Problems in Antibody Binding: A NUDIX Hydrolase from Bacillales

Target: NUDIX hydrolase (Bacillales), sequence: MEYIQNMRKLIGHETLFTVGCGVMIVQNDELLLQHRIDEDSWCIPGGVMELGETFEETAKREALEETGLSIDRMELFGMYSGEDCYAEYSNGDKVYSVQVIFSAHSITGKLLQKGEESR

Starting antibody, heavy and light variable domains: VH: QVQLVESGAEVKKPGSSVKVSCKASGGTFGSSAISWVRQAPGQGPEWMGGIAIKRGRIKYAPKFQGRVTITADDFAGTVYMELSSLRSEDTAMYYCAKRDPNIALSGIDVWGKGTTVTVSS VL: QSVLTQPPSVSAAPGQKVTISCSGSSSNVLGLLFSWYQQLPGTAPKLLIYDAKKRPSGIPDRFSGSKSGTSATLGITGLQTGDEADYYCGTGGINFFLKRVFGGGTKLTVL

Computed backbone of the complex, before any changes:
């Protein structure tokens, strides 16, 4: 999906409003994290909501794409908004990204990409 | 071993701006994320913002949003922090700092020596 | 905005044990991992504990960390006069990109 790219074509560097959906996955008392090498950061699996998706669909899709795991059941952990969700990029792009975070309760599948965990 | 060195101390008048540089050496500059943290006399550290250099992603603490600008120059191996509309309460030690990618998910373990910015009339 | 509360001071005699508490207000992704810093007079903060209870190389095992819910504790055993410093807790490092929150600090006096 090219939602952000399409919006940048329309609005340039103006502030874009996005929704990020992520999921906390715990296996063997360990939290699954991904290392984002280009940002030198660790985060839970997740990504930007595409047009027409529900929050749950976004979280499940991103988890499957990033980890190979299918989430059968999850519950809302928390939602985060406001000034703490604002970010800028060196090219002048600006974004407010509301974060919707779930906790996974049942998963299936085989881990595709190893994340570093912390208990 | 990664080292971070801030530019020299500055004395500024209220209402002006200051731009502090942070030169990184002994590591991988382009894949680093650098934070700016200040500490007023007698107070704890206060995170101001940071930049992931490769991605160009920048975040500011809400308290400083609109007054702080963080940029990077890959060729110079340097990150800059500019704070505008200075007030007396901006008098503090300013640090650049980073996480060692081989150690912690949390924690900032590489700190510069800091540079003082004094705002007085 | 998250707040981390620390006692303003603690004291103990050389050789004794002391603990320093750090209390957060709510569960969120930022509050999953605590860190601890030592700041000697005239120096930058130095990382003592990361990921709630792990020690960087070079930090002796008489420094320890623990976590319970939204609270963390730094323990220091075998106190030495050189341990007299300011100690800060912090959170961050998972999601919300680089954001860090620090406590107001605890002054440790070794009597």
């Amino acid at each position: 999906m090219e939602y952000i790219q399409n919006m940048r074509k329309l609005i340039g560097h103006e502030t874009l409003f996005t929704v990020g959906c992520g999921v906390m996955i715990v296996q063997n008392d360990e939290l699954l994290l991904q290392h984002r090498i280009d940002e030198d950061s660790w985060c839970i699996p997740g990504g930007v909501m595409e047009l027409g998706e529900t929050f749950e669909e976004t979280a499940k899709r991103e988890a499957l794409e990033e980890t190979g795991l299918s989430i059968d059941r999850m519950e809302l952990f928390g939602m985060y908004s406001g000034e703490d969700c604002y970010a800028e990029y060196s090219n002048g792009d600006k974004v407010y990204s509301v974060q919707v975070i779930f906790s996974a309760h049942s998963i299936t599948g085989k881990l595709l990409q190893k994340g570093e965990e912390s208990r | 071993q990664v080292q971070l060195v801030e530019s020299g101390a500055e004395v500024k008048k209220p209402g002006s701006s200051v731009k502090v540089s942070c030169k990184a050496s002994g590591g991988t500059f382009g894949s680093s994320a650098i934070s700016w943290v200040r500490q007023a006399p007698g107070q704890g550290p206060e995170w101001m913002g940071g930049i992931a250099i490769k991605r160009g992603r920048i975040k500011y603490a809400p308290k400083f949003q609109g007054r702080v600008t963080i940029t990077a120059d890959d060729f110079a191996g340097t990150v800059y922090m500019e704070l505008s509309s200075l007030r007396s309460e901006d008098t503090a030690m300013y640090y650049c700092a980073k996480r060692d990618p081989n150690i912690a998910l949390s924690g900032i373990d590489v700190w510069g020596k800091g540079t003082t910015v004094t705002v007085s009339s | 905005q998250s707040v981390l509360t620390q006692p303003p001071s603690v004291s103990a005699a050389p050789g004794q044990k002391v603990t320093i508490s750090c209390s957060g207000s709510s569960s969120n992704v930022l509050g999953l991992l605590f860190s601890w810093y030592q700041q000697l007079p005239g120096t930058a903060p130095k990382l003592l504990i990361y990921d709630a209870k792990k020690r960087p190389s070079g930090i002796p095992d008489r420094f320890s960390g623990s976590k319970s819910g939204t609270s963390a504790t730094l323990g220091i055993t075998g106190l030495q006069t050189g341990d007299e410093a300011d100690y800060y807790c912090g959170t961050g490092g998972i999601n919300f990109f680089l954001k860090r929150v620090f406590g107001g600090g605890t002054k440790l006096t070794v009597l």

Everything below, structures and outcomes alike, is computed; no assay has tested any of it. Residues are numbered sequentially along each chain.

1. Problem: Take three substitutions: S32T in heavy CDR-H1, G56A in heavy CDR-H2 and N28S in light CDR-L1. Indicate whether the mutant is predicted to raise, lower or preserve binding to the target.

Solution: It is predicted to lower it. Heavy A56 keeps the backbone pairing that G56 makes with the target's S90, and its methyl group now rests on S90. Light N28 lies against the target's Y80; S28 loses that. Light N95, which is not substituted, also lets go of the target's W42, C43 and I44. That loss may matter most, though the three substitutions cannot be separated. The starting design remains the running best.

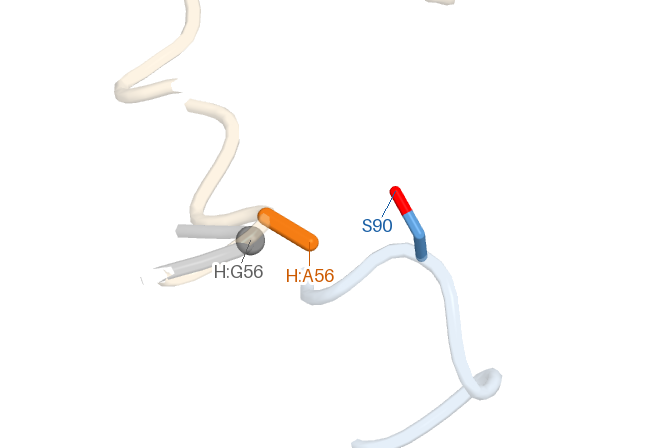
Heavy G56A in close-up beside the target's S90, with the old side chain gray, the new one orange and the target blue. Throughout, dashed lines are the polar contacts of just the one model drawn; a bond that most other predictions lack is treated as absent in the text.

2. Problem: Heavy G56T, in CDR-H2, is combined with light F96L, in CDR-L3. Is predicted binding better in this mutant, or not?

Solution: Not. It is predicted to be far worse. In the running best, heavy G56 bonds through its backbone to the target's S90, and light F96 lies on the target's Y80 and Q99. For the mutant, the model cannot settle on a trustworthy arrangement, so its new contacts cannot be read. Leucine is greasy but not aromatic, which may suit Y80 less well. The running best is unchanged.

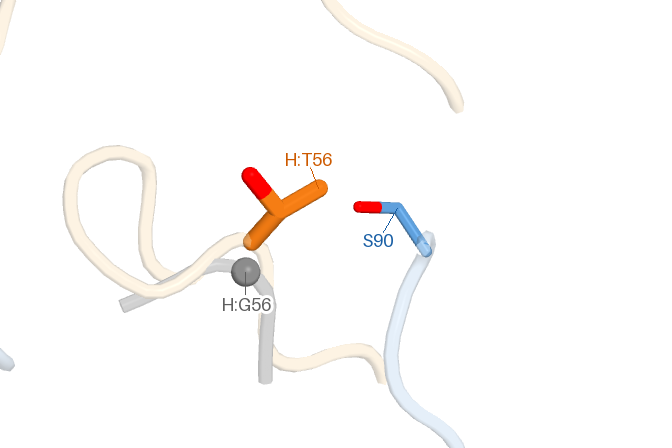
Heavy G56T in close-up, with the target's S90.

3. Problem: Heavy G56T returns, now with light K53W in CDR-L2. In the computational model, does this mutant tighten or loosen the complex with the target?

Solution: It is predicted to loosen the complex, and by a wide margin. Light K53 has no lasting contact with the target to lose, while heavy G56 holds S90 through its backbone. Again the model gives no reliable arrangement to inspect. Threonine at heavy 56 now appears in two badly predicted mutants with different partners, which makes it a suspect but not a proven cause. The running best stays.

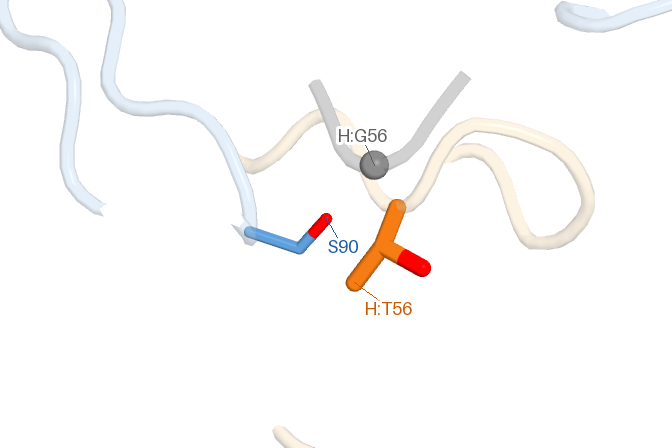
Heavy G56T in close-up, with the target's S90, from the mutant that also carries light K53W.

4. Problem: Two substitutions fall in light CDR-L3: N95I and L98G. Tell me whether the pair is predicted to affect how the antibody binds the target.

Solution: It seems to: predicted binding improves. This is surprising on paper. Light N95 pairs by backbone with the target's W42, touches C43, and bonds through its side chain to the backbone of I44; I95 keeps none of this. Light L98 has no steady contact before or after. Elsewhere, light F96 moves from Q99 to D84, and heavy K59 adds a bond to the backbone of E83. These small gains do not clearly explain the result. The mutant becomes the running best.

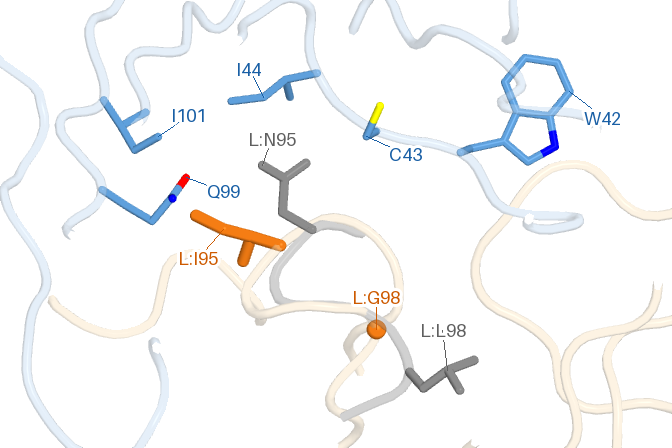
Light N95I and L98G in close-up, with the target's W42, C43, I44, Q99 and I101.

5. Problem: The next mutant carries heavy S31T, in CDR-H1, and heavy G56S, in CDR-H2. Does it improve predicted binding to the target?

Solution: No, it is predicted to make binding worse. Yet both sites gain contact. Heavy S31 only grazes the target, whereas T31 rests on I37 and D38 and pairs by backbone with D40. Heavy S56 keeps the backbone pairing with S90 and adds touch there. Against this, heavy K59 loses its bond to E83, light I94 leaves L33 and light F97 leaves C85. More contact at the edited sites evidently does not guarantee a better prediction. The running best holds.

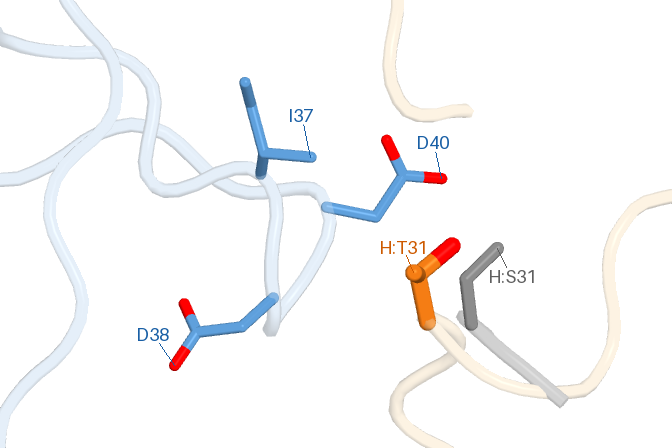
Heavy S31T in close-up, with the target's I37, D38 and D40.

6. Problem: Consider light D51S, in CDR-L2, with light F97P, in CDR-L3. Indicate whether the mutant is predicted to raise, lower or preserve binding to the target.

Solution: It is predicted to raise it. Light D51 only grazes the target's R119, and S51 has no steady contact. Light F97 covers C85, Y86 and A87; the smaller P97 sits on C43 instead. The whole antibody shifts: heavy A33 now bonds through its backbone to D40, while heavy K59 gives up its bonds to the backbones of E83, D84 and Y86. The new placement probably matters more than either side chain alone. This mutant becomes the running best.

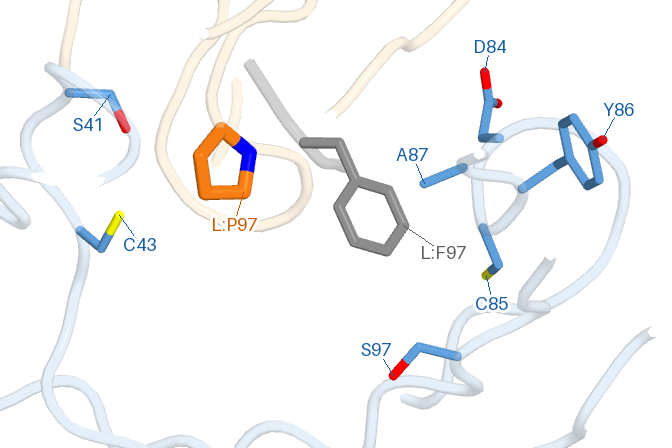
Light F97P in close-up, with the target's S41, C43, D84, C85, Y86, A87 and S97.

7. Problem: Three heavy-chain substitutions come together: S31N in CDR-H1, and R55S and R57L in CDR-H2. Is predicted binding better in this mutant, or not?

Solution: Better, yes, by prediction. Heavy R55 and R57 both form salt bridges with the target's E39, and both bridges go. In exchange, S55 pairs by backbone with D38 and also bonds to D38's backbone through its side chain, while L57 lies on E39 and Y89. N31 still only skims I37 and D40. Two arginines sharing one glutamate may be partly redundant, so a small polar group and a greasy one can replace them. The mutant becomes the running best.

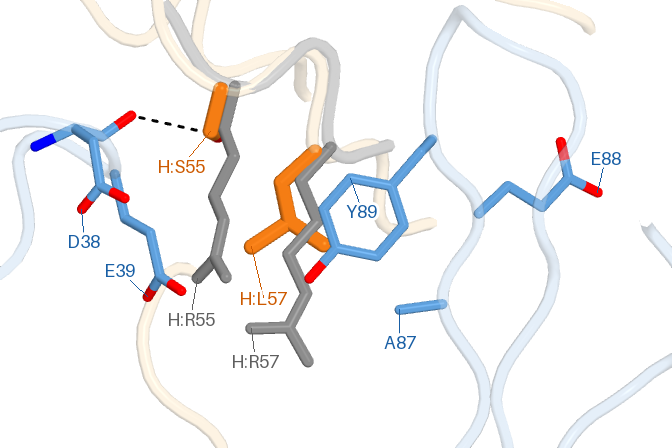
Heavy R57L and R55S in close-up, with the target's D38, E39, A87, E88 and Y89.

8. Problem: Heavy L57T, in CDR-H2, joins light K54L, in CDR-L2, and light F96N, in CDR-L3. In the computational model, does this mutant tighten or loosen the complex with the target?

Solution: It is predicted to loosen it greatly. Heavy T57 trades leucine's contact with E39 for a hydrogen bond, and stays on Y89. Light 54 merely brushes R119 before and after. Light F96 covers Y80, D84, C85 and Q99, whereas N96 offers one bond to the backbone of D84. Losing that broad aromatic surface is a likely cost, though the trio is not separated. The running best is kept.

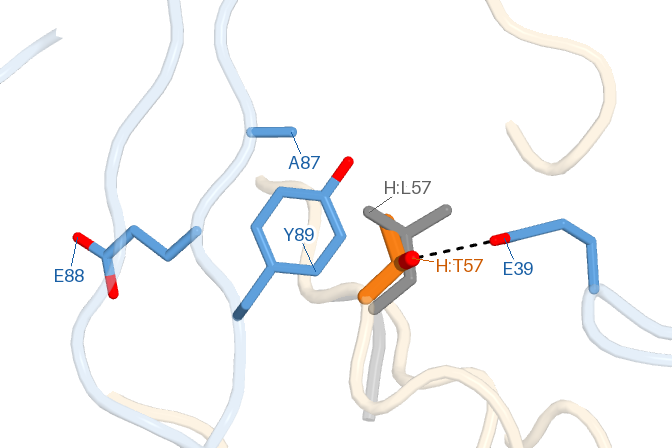
Heavy L57T in close-up, with the target's E39, A87, E88 and Y89.

9. Problem: Heavy G56N, in CDR-H2, is paired with light K99G, in CDR-L3. Tell me whether this mutant is predicted to change how the antibody binds the target.

Solution: It seems to: predicted binding weakens sharply. Heavy N56 keeps the backbone pairing with S90 and adds contact there. Light K99 forms a salt bridge with the target's D84 and bonds to its backbone; G99, having no side chain, reaches nothing. The antibody also shifts, and heavy S55 loses its bonds to D38. An unanswered negative charge at D84 is a plausible part of the cost. The running best stands.

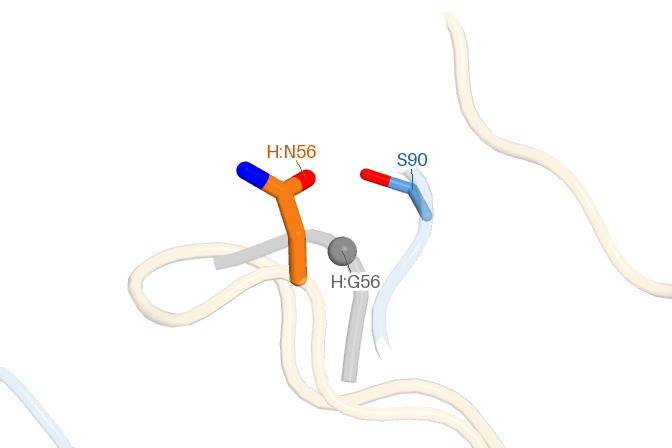
Heavy G56N in close-up, with the target's S90.

10. Problem: Heavy A52L, in CDR-H2, comes with light L32S, in CDR-L1. Does the mutant improve predicted binding to the target?

Solution: No, it is predicted to make binding much worse. Heavy L52 still rests on the target's E39, as A52 does, but light S32 loses L32's greasy contact with L31. Nearby, heavy A33 loses its bond to D40 and heavy S55 its backbone pairing with D38. Heavy K59 gains bonds to the backbones of D84 and Y86, which do not make up the difference. Leucine's extra bulk may disturb its neighbors. The running best is unchanged.

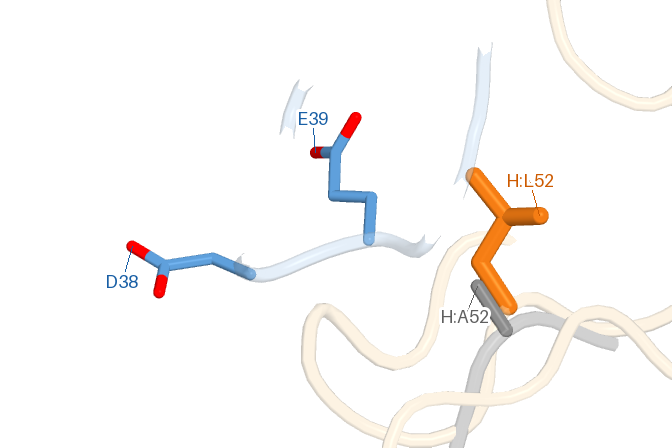
Heavy A52L in close-up, with the target's D38 and E39.

11. Problem: Heavy G56P, in CDR-H2, is combined with heavy L105N, in CDR-H3. Indicate whether the mutant is predicted to raise, lower or preserve binding to the target.

Solution: It is predicted to lower it. Heavy P56 keeps the backbone pairing with S90 and touches it more. Heavy L105 lies on the target's W42 and bonds to it through its backbone; N105 hardly meets it, though heavy A104 moves in. A polar asparagine is probably a poorer partner for a large aromatic ring, but proline's share of the blame is unknown. The running best remains.

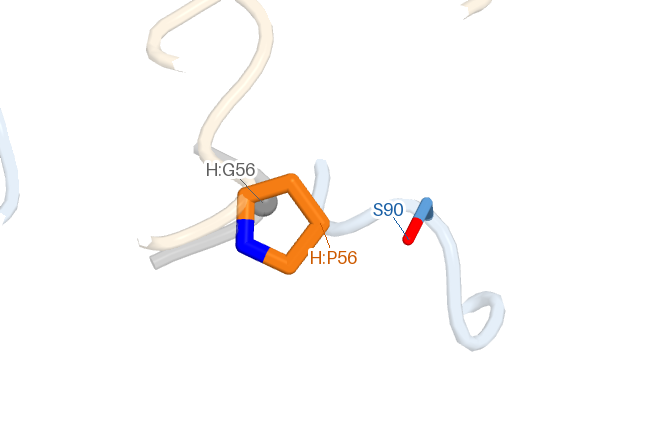
Heavy G56P in close-up, with the target's S90.

12. Problem: Two conservative swaps are made: heavy L105I, in CDR-H3, and light K99R, in CDR-L3. Is predicted binding better in this mutant, or not?

Solution: Not better; it is predicted to be about the same. Heavy I105 loses L105's backbone bond to W42 but stays on that ring and also reaches L33. Light R99 keeps the salt bridge with D84 and adds a bond to the backbone of Y86. Greasy stays greasy and positive stays positive, which probably explains the even result. The substitutions are not carried forward.

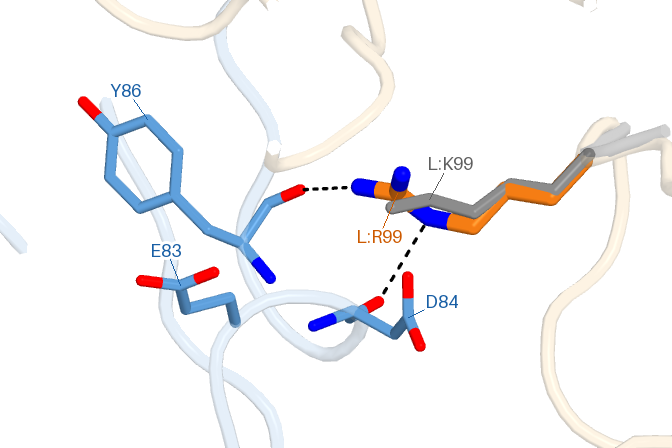
Light K99R in close-up, with the target's E83, D84 and Y86.

13. Problem: Heavy A52L returns with heavy S55T, also in CDR-H2, and light I94T, in CDR-L3. In the computational model, does this mutant tighten or loosen the complex with the target?

Solution: It is predicted to loosen the complex severely. Heavy L52 touches both D38 and E39, but T55 only skims D38 and loses both of S55's hydrogen bonds there. Light I94 sits on L31 and I44; T94 moves to L33. The lost bonds at D38 are a likely contributor, since the added contact from L52 does not compensate. The running best is retained.

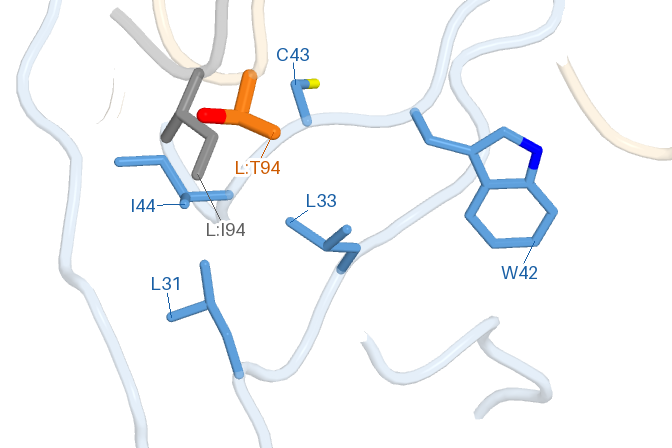
Light I94T in close-up, with the target's L31, L33, W42, C43 and I44.

14. Problem: In the light chain, L30F in CDR-L1 joins I94R in CDR-L3. Tell me whether this mutant is predicted to affect how the antibody binds the target.

Solution: It seems to: predicted binding weakens. Light L30 has no steady contact, while F30 covers the target's L33 and I44. Light I94 leaves L31 and I44, and R94 forms a salt bridge with D84. However, light K99 loses its own bridge to D84, so the new charge seems to replace an old partner rather than add one. The running best is not displaced.

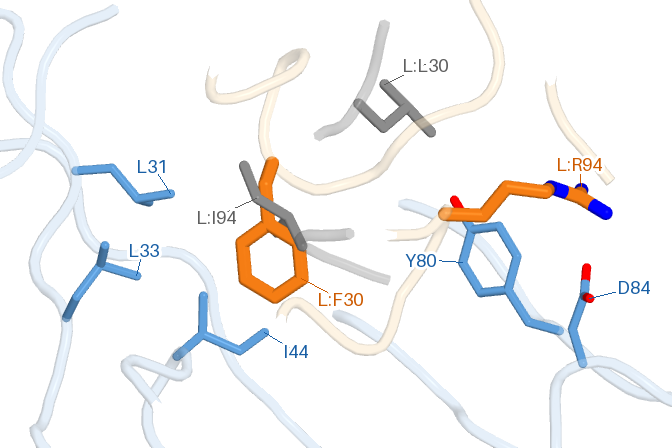
Light I94R and L30F in close-up, with the old antibody laid onto the new pose and the target's L31, L33, I44, Y80 and D84 drawn.

15. Problem: Neighboring sites in heavy CDR-H2 change together: G56R and L57I. Does the mutant improve predicted binding to the target?

Solution: No, it is predicted to make binding worse. Heavy R56 keeps the backbone pairing with S90 and adds another hydrogen bond and more contact. Heavy I57 stays on Y89 and reaches A87 but leaves E39, and heavy P62 loses D84. The contacts are mixed and do not settle which substitution costs more. The running best survives.

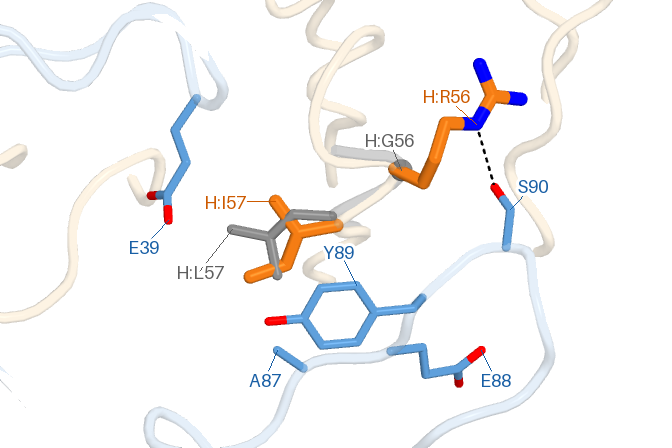
Heavy L57I and G56R in close-up, with the target's E39, A87, E88, Y89 and S90.

16. Problem: Heavy S55R and I58Y are both in CDR-H2. Indicate whether this mutant is predicted to raise, lower or preserve binding to the target.

Solution: It is predicted to lower it drastically. Heavy R55 regains a salt bridge with the target's E39 but gives up both of S55's bonds to D38. Heavy Y58 keeps I58's backbone pairing with E88 and spreads onto Y89 and S90. A salt bridge and a larger ring do not rescue the prediction; the lost bonds at D38 may weigh more. The running best stays.

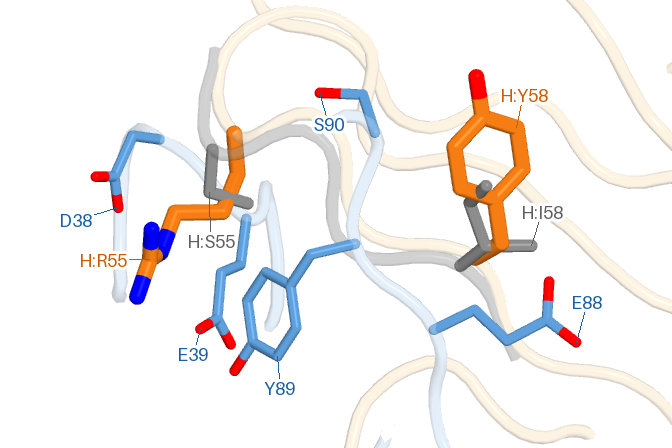
Heavy I58Y and S55R in close-up, with the target's D38, E39, E88, Y89 and S90.

17. Problem: Heavy S55K and G56L, in CDR-H2, join light K99V, in CDR-L3. Is predicted binding better in this mutant, or not?

Solution: Not. It is predicted to be far worse. Heavy K55 gains a salt bridge with D38 but loses S55's hydrogen bonds to it. Heavy L56 keeps its pairing with S90. Light V99 cannot replace K99's salt bridge with D84, and heavy A33 lets go of D40. Removing the positive charge opposite D84 is again a plausible cost. The running best is unchanged.

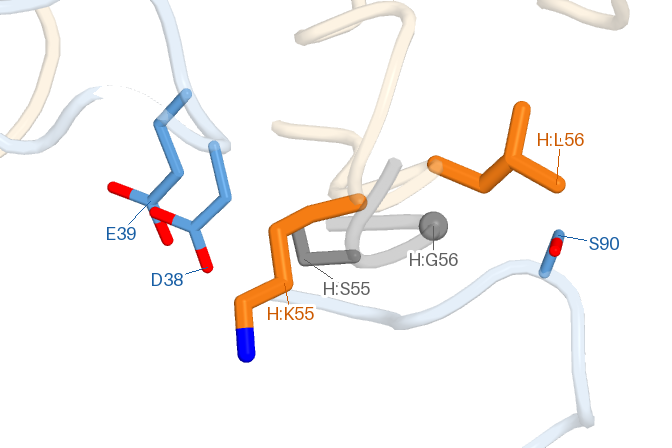
Heavy S55K and G56L in close-up, with the target's D38, E39 and S90.

The overall best is the mutant from problem 7, predicted to bind far better than the starting design. It carries heavy S31N, R55S and R57L, and light D51S, N95I, F97P and L98G.

Final antibody, heavy and light variable domains: VH: QVQLVESGAEVKKPGSSVKVSCKASGGTFGNSAISWVRQAPGQGPEWMGGIAIKSGLIKYAPKFQGRVTITADDFAGTVYMELSSLRSEDTAMYYCAKRDPNIALSGIDVWGKGTTVTVSS VL: QSVLTQPPSVSAAPGQKVTISCSGSSSNVLGLLFSWYQQLPGTAPKLLIYSAKKRPSGIPDRFSGSKSGTSATLGITGLQTGDEADYYCGTGGIIFPGKRVFGGGTKLTVL

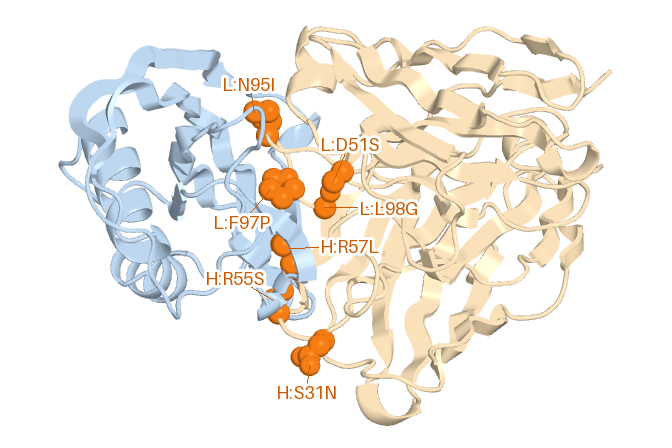
The whole final complex, with the target pale blue, the antibody pale orange and the side chains that differ from the start shown as orange spheres.

What this target wants from a binder

The predictions favor a heavy CDR-H2 that lies close along the target's D38, E39, E88 and S90. At heavy 55, small serine, bonded to D38, does best; threonine, arginine and lysine all appear in much weaker mutants. At heavy 57, leucine is favored over threonine and isoleucine. Heavy 56 is best left as glycine: every replacement tried comes in a weaker mutant, even when the bond to S90 survives. Heavy 52 favors small alanine over leucine.

Around W42, heavy 105 wants a greasy side chain, leucine or isoleucine. In the light chain, position 99 wants a positive charge facing D84, and lysine and arginine look interchangeable. Position 96 favors phenylalanine, and 94 favors isoleucine.

Avoid trading snug, small residues for extra charge or bulk merely because the surface is acidic. Nearly all these substitutions were tested in company, so each preference is a lead to test alone, not a settled rule.